The target was thymidylate synthase from an unclassified Sphingomonas, possibly just one domain of it.

Target sequence: MLIHRQGEWLSAVIGSQSVMMSTETGNYLSLSRIGSRIWELIAQPISLSALCDRLMQDFDVHPDLCRTEVEAFLQALVKHQAVSLSSAAG

Starting nanobody, numbered sequentially along its chain: QVQLVQSGGGLVQAGGSLRLSCAASVRIRSIPGMGWYRQAPGKQRELVADIFSGGSTNYADSGKGRFTISRDNAKNTVYLQMNRLKPEDTAVYYCHAELDTFFSDDAWGQGTQVTVSS

This is the structural model for those sequences.
């Protein structure tokens, strides 16, 4: 599964968190420390496996992070038209 | 809206102990993370300890070995046991809940003063 940023979003970092606004819909998203890092990491297309590996490295002290929760967050971003997901060919 | 109500705190001599309590208005099993922060006069607020829904804990170096975070799911309460207190532990202590792992959604308790006299 390959993760792509989608749409036109303006973002600002506030401390460790981010606020994003879609210039297309006017919707806002406020991202936690971990959500903000995910947004940074998907600036270029990335596989779910690679994303999860990076998150476990970055948030070594947040042991409850897991693949299923990351997938749910990505689906929420798809719903907000901030991300598109494509199956990796083979 | 999640409310966090703190109790405990107060004045204690150096070497003493205190236990802070934080009661949540919702089931804490459904809250991804809870913890304690503190802020001394003129300083930035800093993490003291976190406990996550899976039971894992995290401690800042300043209190490691002296402070213990725990929870009682039946009472919807998180505790901070502080032992061997030092004057530099003097601060306002805040209970914190991380209501969502990925989106900003936090709740804070009202704060309780802890004063450690020499």
């Amino acid at each position: 599964m390959l993760i792509h940023r989608q749409g036109e979003w303006l973002s600002a970092v506030i401390g460790s968190q981010s606020v994003m606004m879609s210039t297309e819909t006017g919707n806002y998203l406020s991202l936690s420390r971990i959500g903000s890092r995910i947004w940074e990491l998907i600036a270029q297309p990335i596989s779910l496996s690679a994303l999860c590996d990076r998150l476990m490295q970055d948030f070594d002290v947040h042991p409850d992070l897991c693949r299923t929760e990351v997938e749910a967050f990505l689906q929420a971003l798809v719903k907000h038209q901030a991300v598109s997901l494509s199956s990796a060919a083979g | 809206q999640v409310q966090l109500v703190q109790s405990g705190g107060g004045l204690v001599q150096a070497g003493g102990s205190l236990r802070l309590s934080c009661a949540a208005s919702v089931r804490i099993r459904s809250i991804p993370g809870m913890g304690w922060y503190r802020q001394a006069p003129g300083k930035q607020r800093e993490l003291v300890a976190d406990i996550f829904s899976g039971g894992s804990t995290n401690y800042a170096d300043s209190g490691k070995g002296r402070f213990t975070i725990s929870r009682d799911n039946a009472k919807n309460t998180v505790y901070l046991q502080m032992n061997r207190l030092k004057p530099e532990d003097t601060a306002v202590y805040y209970c914190h809940a991380e209501l969502d792992t990925f989106f900003s959604d936090d709740a804070w308790g009202q704060g309780t003063q802890v004063t450690v006299s020499s």

Every structure and binding outcome here is a prediction, with no affinity experiment behind it.

The first step put aspartate in place of the binder's Thr101, methionine in place of Phe102 and leucine in place of Asp106, all in CDR3. Thr101 and Phe102 had made backbone hydrogen bonds with the target's Ser32, and Asp106 had grazed its Gln17. Phe102 had also packed against target residues Ile34, Ile38, Leu65, Glu69, Val70 and Phe73. These edits sharply reduced predicted binding, and the starting design remained the template, the best so far. No reliable pose emerged; flexible methionine may have filled that largely greasy pocket poorly.

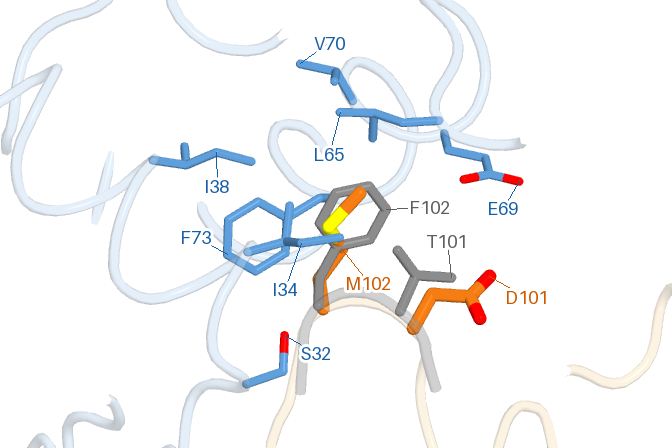
Binder Met102 and Asp101 near target Ser32, Ile34 and Phe73, with old side chains gray, new ones orange and target residues blue. Here and below, any dashes link polar atoms that lie close in one sampled model; the text counts only contacts that most of the models share.

Next came leucine in place of Phe52 in CDR2, histidine in place of Glu98 and methionine in place of Phe103. Phe52 had rested on the target's His62 and Pro63, Glu98 had hydrogen-bonded to His62, and Phe103 had covered target Leu31, Phe73, Ala76 and Leu77. The variant's modelled grip was far looser, with no dependable placement. Losing two aromatic rings was a plausible cause.

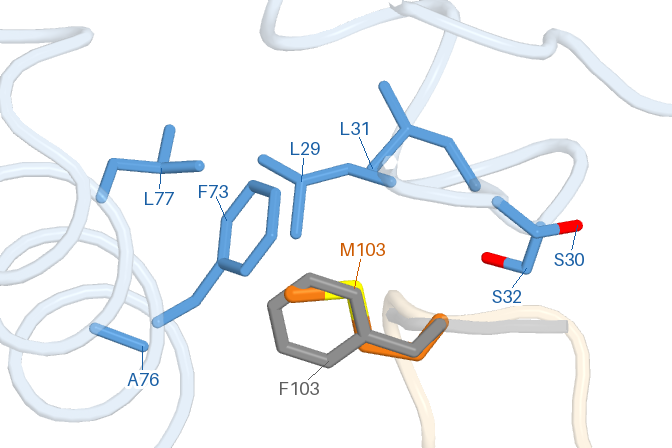
Methionine in place of Phe103, near target Leu31, Phe73 and Ala76.

Step three tried lysine in place of Gly54, tryptophan in place of Asn58 and asparagine in place of the pocket-filling Phe102. Gly54's backbone had bonded to target Asp64, while Asn58 had no lasting contact. One would expect this variant to bind much more weakly than the template. Its pose was uncertain, perhaps because burying a polar amide among hydrophobic residues is costly.

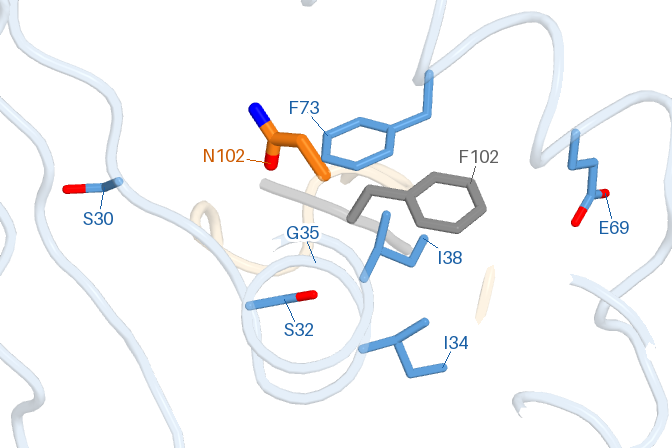
Asparagine in place of Phe102, overlaid on the earlier pose near target Ile34, Ile38 and Phe73.

Asparagine in place of Phe102 was then paired with isoleucine in place of Ser104, which had hydrogen-bonded to the target's Gln17, Ser30 and Leu31. Here the edits greatly lowered computed binding, again without a trustworthy pose. Suspicion fell on the shared asparagine, although it was never tested alone.

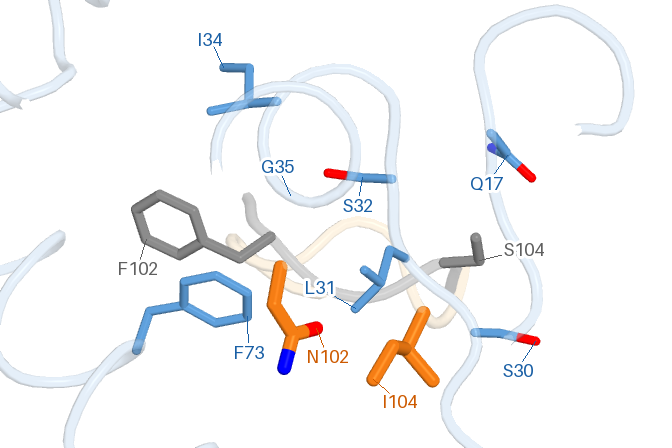
Binder Asn102 and Ile104, overlaid on the earlier pose near target Gln17, Ser30 and Phe73.

Step five put leucine in place of Phe52, isoleucine in place of Phe102 and tyrosine in place of Phe103, changing the rings on target His62 and on either side of target Phe73. Predicted binding fell steeply, and no firm pose was found. Hydrophobic character alone was apparently insufficient, so shape may have mattered too.

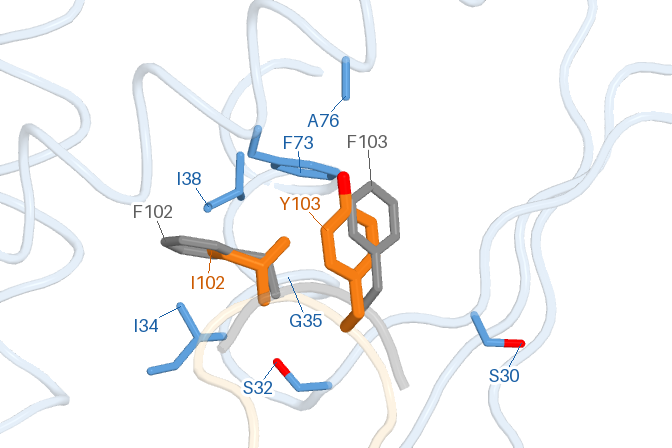
Binder Ile102 and Tyr103 near target Ile34, Phe73 and Ala76.

The following step used asparagine in place of Gly54, tryptophan in place of Ser104 and glycine in place of Asp106. The originals had met target Asp64, the Ser30 strand and the edge of Gln17, respectively. The predicted grip was looser than before, and the placement unclear. Tryptophan may have been too bulky beside the strand.

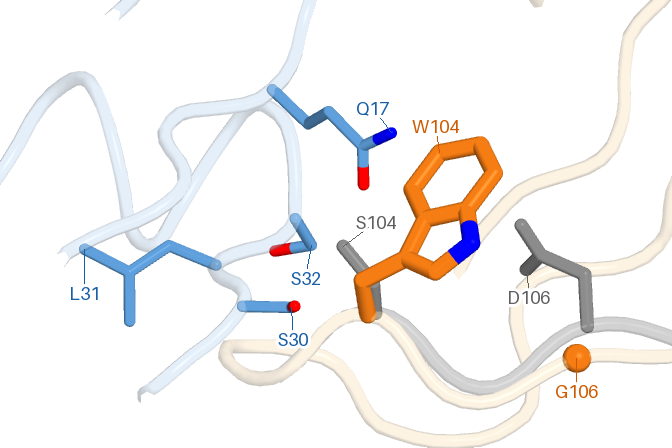
Binder Trp104 and Gly106 near target Gln17, Ser30 and Leu31.

Step seven brought tryptophan in place of Gly54, histidine in place of Phe103 and tyrosine in place of Asp106, at the contacts with target Asp64, the Leu31 patch and Gln17. One would expect far weaker binding from this variant. With no convincing pose, I could only suggest that histidine was too polar for the patch.

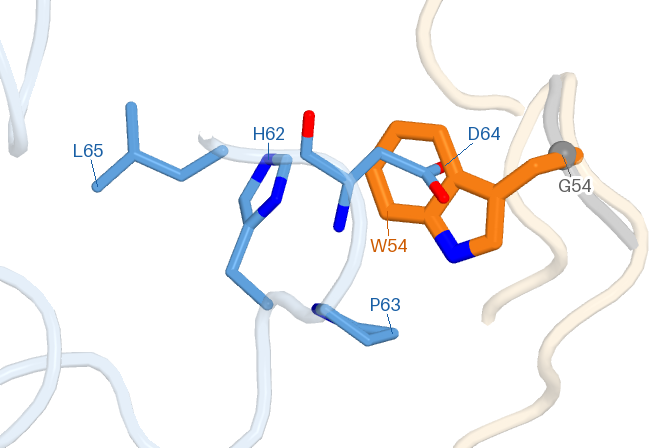
Tryptophan in place of Gly54, overlaid on the earlier pose near target Pro63 and Asp64.

Step eight put isoleucine in place of the binder's Gly33 in CDR1, which had no regular contact, and phenylalanine in place of Ser56, which had leaned on target Pro63. Here the pair raised predicted binding and became the template. Phe56 packed on the target's Val61 and His62, while Ile33 only brushed its Arg33 and Ile34. Elsewhere, binder Asp50 gained a salt bridge to Arg33, and Phe52 settled on Ile34 and Val61. The added hydrophobic bulk seemed to reseat CDR2, though neither edit could claim sole credit.

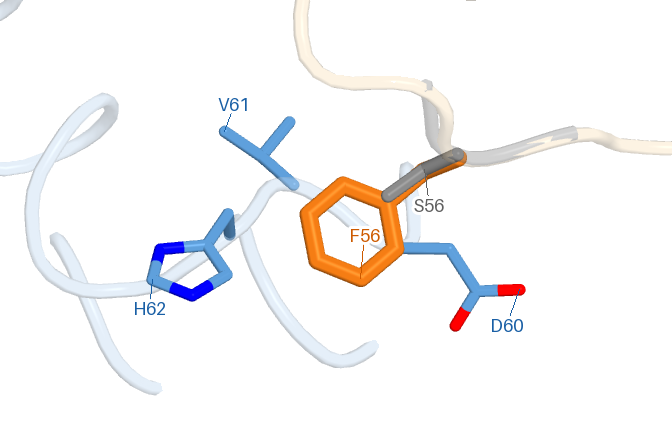
Phenylalanine in place of Ser56 near target Val61 and His62, with the old binder overlaid on the new pose.

Then came tyrosine in place of Phe102, leucine in place of Phe103 and asparagine in place of Ser104. These had held the target's Ile34 pocket, Leu31 patch and Ser30 strand. The edits cut modelled binding heavily and left no credible pose. The pocket may have had no room for even an added hydroxyl, though the other edits clouded that reading.

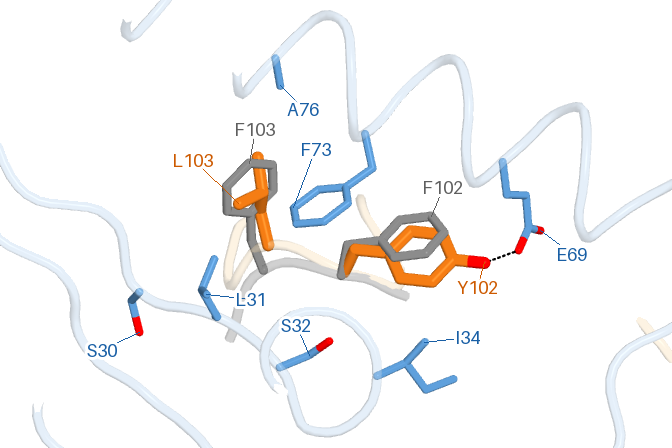
Binder Tyr102 and Leu103 near target Leu31, Ile34 and Phe73.

Step ten tried leucine in place of Ile33, methionine in place of Phe52 and leucine in place of Phe56. Ile33 had skimmed target Arg33 and Ile34, and the rings had covered Ile34, Val61 and His62. The computed grip was looser than the template's. Leu33 still grazed Arg33, but Met52 only brushed target Asp60 and Leu56 packed on it. Binder Glu98 also lost the salt bridge it had been making with Arg33. Smaller side chains probably supported this arrangement less well.

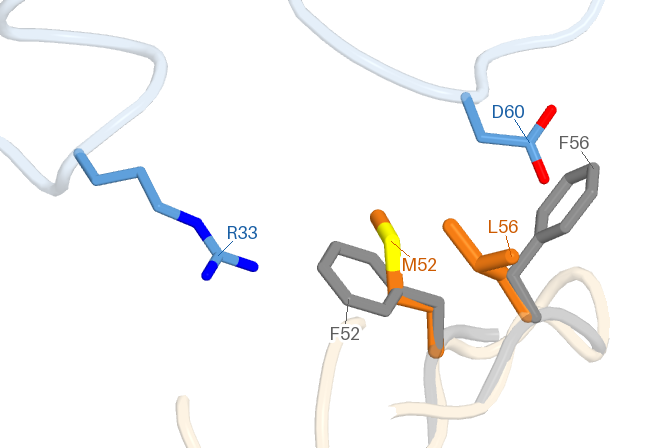
Binder Leu56 and Met52 near target Arg33 and Asp60, with the old binder overlaid on the new pose.

Step eleven put tyrosine in place of Thr101, valine in place of Ser104 and glutamate in place of Asp106. Thr101 had touched target Ser32 and Ile34, Ser104 had bonded to Gln17 and the Ser30 strand, and Asp106 now bonded to Gln17 too. One would expect this variant to bind more tightly, and it became the template. Tyr101 kept the backbone bond to Ser32 and reached target Leu65 and Glu69. Val104 kept the backbone pairing with Ser30 and packed on Gln17, Ser30 and Leu31, while Glu106 hardly met Gln17. Extra packing presumably outweighed the lost hydrogen bonds, and valine's branched shape generally suits strands.

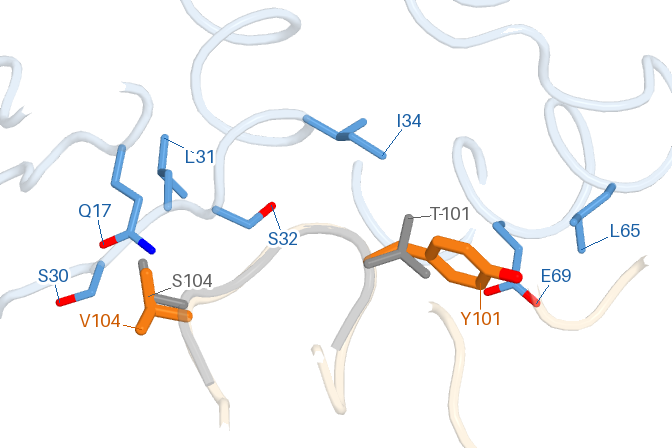
Binder Val104 and Tyr101 near target Ser30, Leu31, Leu65 and Glu69.

Next were arginine in place of Ser53, by then without a stable contact, and asparagine in place of Glu98, the salt-bridge partner of target Arg33. Here the edits lowered predicted binding. Arg53 formed a salt bridge with target Glu69, but Asn98 merely grazed Ser32. The new charge pair apparently did not repay the loss of the old one.

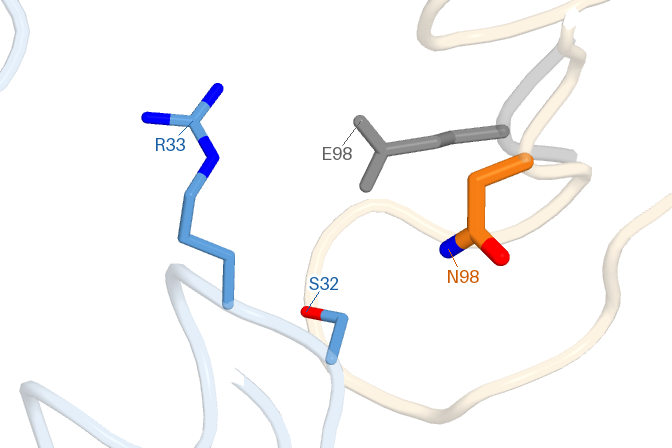
Asparagine in place of Glu98, near target Ser32 and Arg33.

Step thirteen repeated those two edits on the template and added glutamine in place of Gly54, which no longer held the target. This combination also reduced modelled binding. Gln54 and Phe56 packed on target Leu65, and Phe103 on Leu77, but Arg53 scarcely reached Glu69 and Asn98 again only brushed Ser32. The missing negative charge at binder position 98 remained the likely cause.

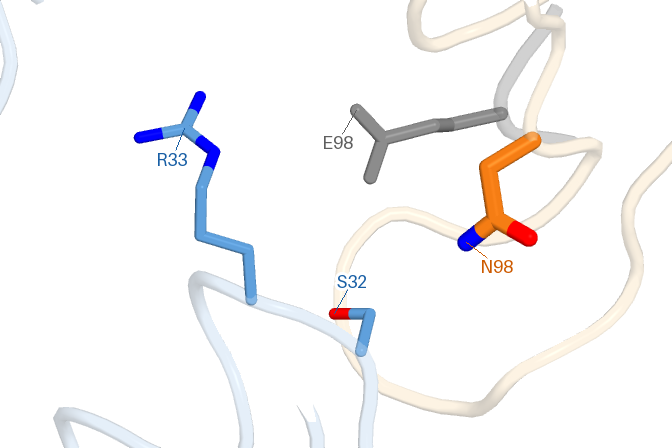
Asparagine in place of Glu98 in this variant, beside target Ser32 and Arg33.

Then came leucine in place of Ile28, proline in place of Tyr101 and lysine in place of Val104. Ile28 had no steady partner, Tyr101 had lain on target Leu65 and Glu69, and Val104 along the Ser30 strand. The predicted grip was much looser. Leu28 stayed out of contact, and both CDR3 residues kept their backbone bonds. Pro101, however, lost the tyrosine's packing, and Lys104 bonded to target Gln17 but left Leu31. That lost packing probably mattered more than the added bond.

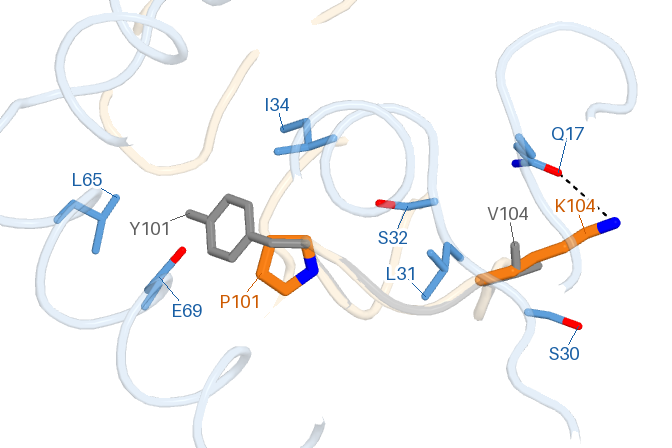
Binder Lys104 and Pro101 near target Gln17, Leu31 and Leu65.

Step fifteen put histidine in place of Tyr101 and asparagine in place of Val104, at the same contacts with target Leu65 and Leu31. One would expect this variant to bind far more weakly. No secure pose appeared, consistent with these positions preferring less polar surfaces.

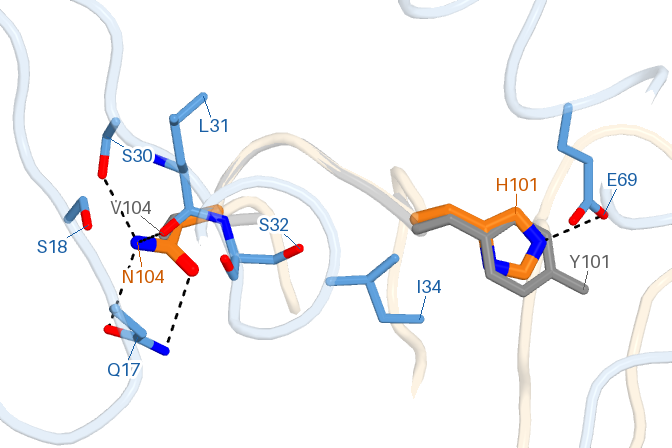
Binder Asn104 and His101 near target Ser30, Leu31 and Glu69.

Another step combined leucine in place of Phe56, aspartate in place of Phe102 and alanine in place of Phe103. The rings had packed on target His62, the Ile34 pocket and the Leu31 patch. Here computed binding dropped drastically, and the pose was unresolved. Aspartate would likely have brought charge into a greasy pocket beside target Glu69, while alanine left the patch bare.

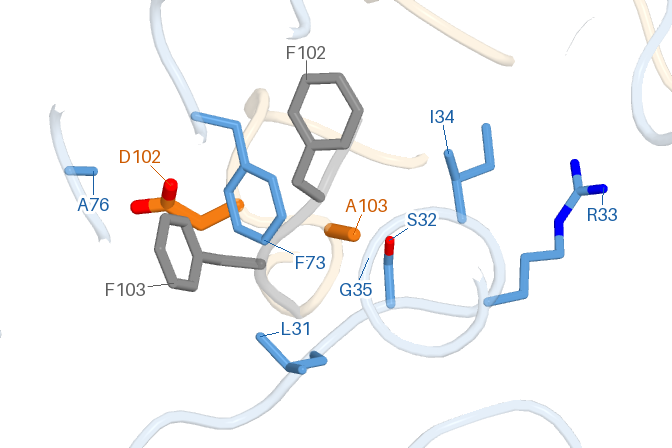
Binder Asp102 and Ala103, overlaid on the earlier pose near target Leu31, Ile34 and Phe73.

Step seventeen tried valine in place of Glu98, isoleucine in place of Val104 and aspartate in place of Glu106. The originals had paired with target Arg33, packed on the Ser30 strand and grazed Gln17. These edits greatly reduced predicted binding. Ile104 preserved the valine's contacts, but Val98 and Asp106 made no lasting ones. Binder Asp50 also lost Arg33, and Phe52 lost Ile34, suggesting that Glu98 had helped hold its neighbours in position.

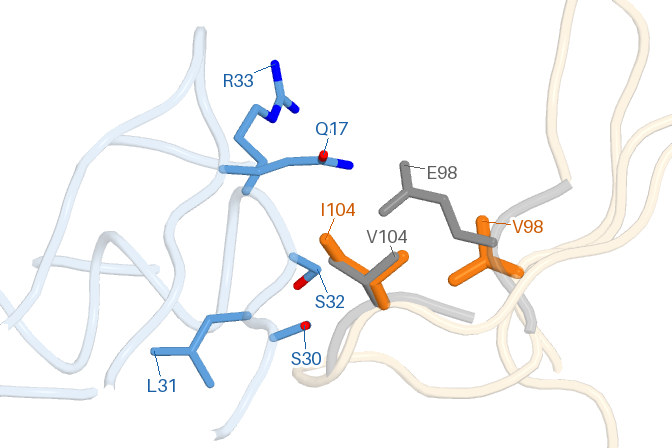
Binder Ile104 and Val98 near target Ser30, Leu31 and Arg33.

The best design overall came from step eleven and carried Ile33, Phe56, Tyr101, Val104 and Glu106. It was predicted to bind far better than the start, with moderate confidence in its interface.

Its sequence: QVQLVQSGGGLVQAGGSLRLSCAASVRIRSIPIMGWYRQAPGKQRELVADIFSGGFTNYADSGKGRFTISRDNAKNTVYLQMNRLKPEDTAVYYCHAELDYFFVDEAWGQGTQVTVSS

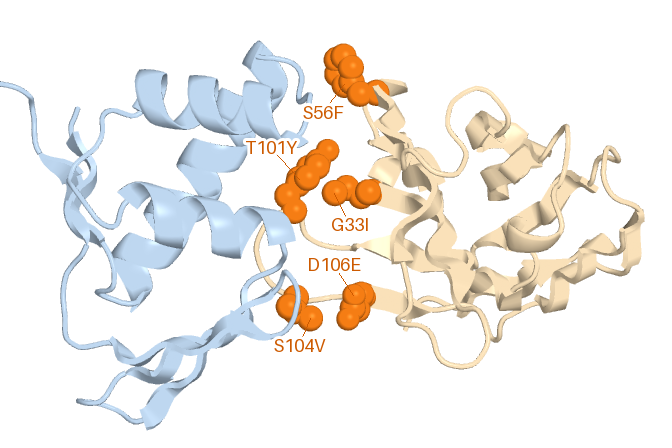
The final complex, with the target pale blue, the binder pale orange and side chains that differ from the start as orange spheres.

So what did this target want? The predictions favored phenylalanine at binder positions 102 and 103, one in the pocket lined by target Ile34, Ile38, Val70 and Phe73, the other across Leu29, Leu31, Phe73 and Ala76. They favored CDR3 backbone bonds to target Ser30 and Ser32, with tyrosine at 101 reaching Leu65 and Glu69 and a compact hydrophobic residue at 104 against Leu31. They also favored acidic side chains at binder 50 and 98 for target Arg33, and aromatic rings at 52 and 56 over target Ile34, Val61 and His62.

The changes to avoid were replacing either central phenylalanine, shrinking the other rings, removing the charge at 98, and trading the packing at 101 and 104 for polar contacts. Since edits always came in groups, each single-position preference remained an inference.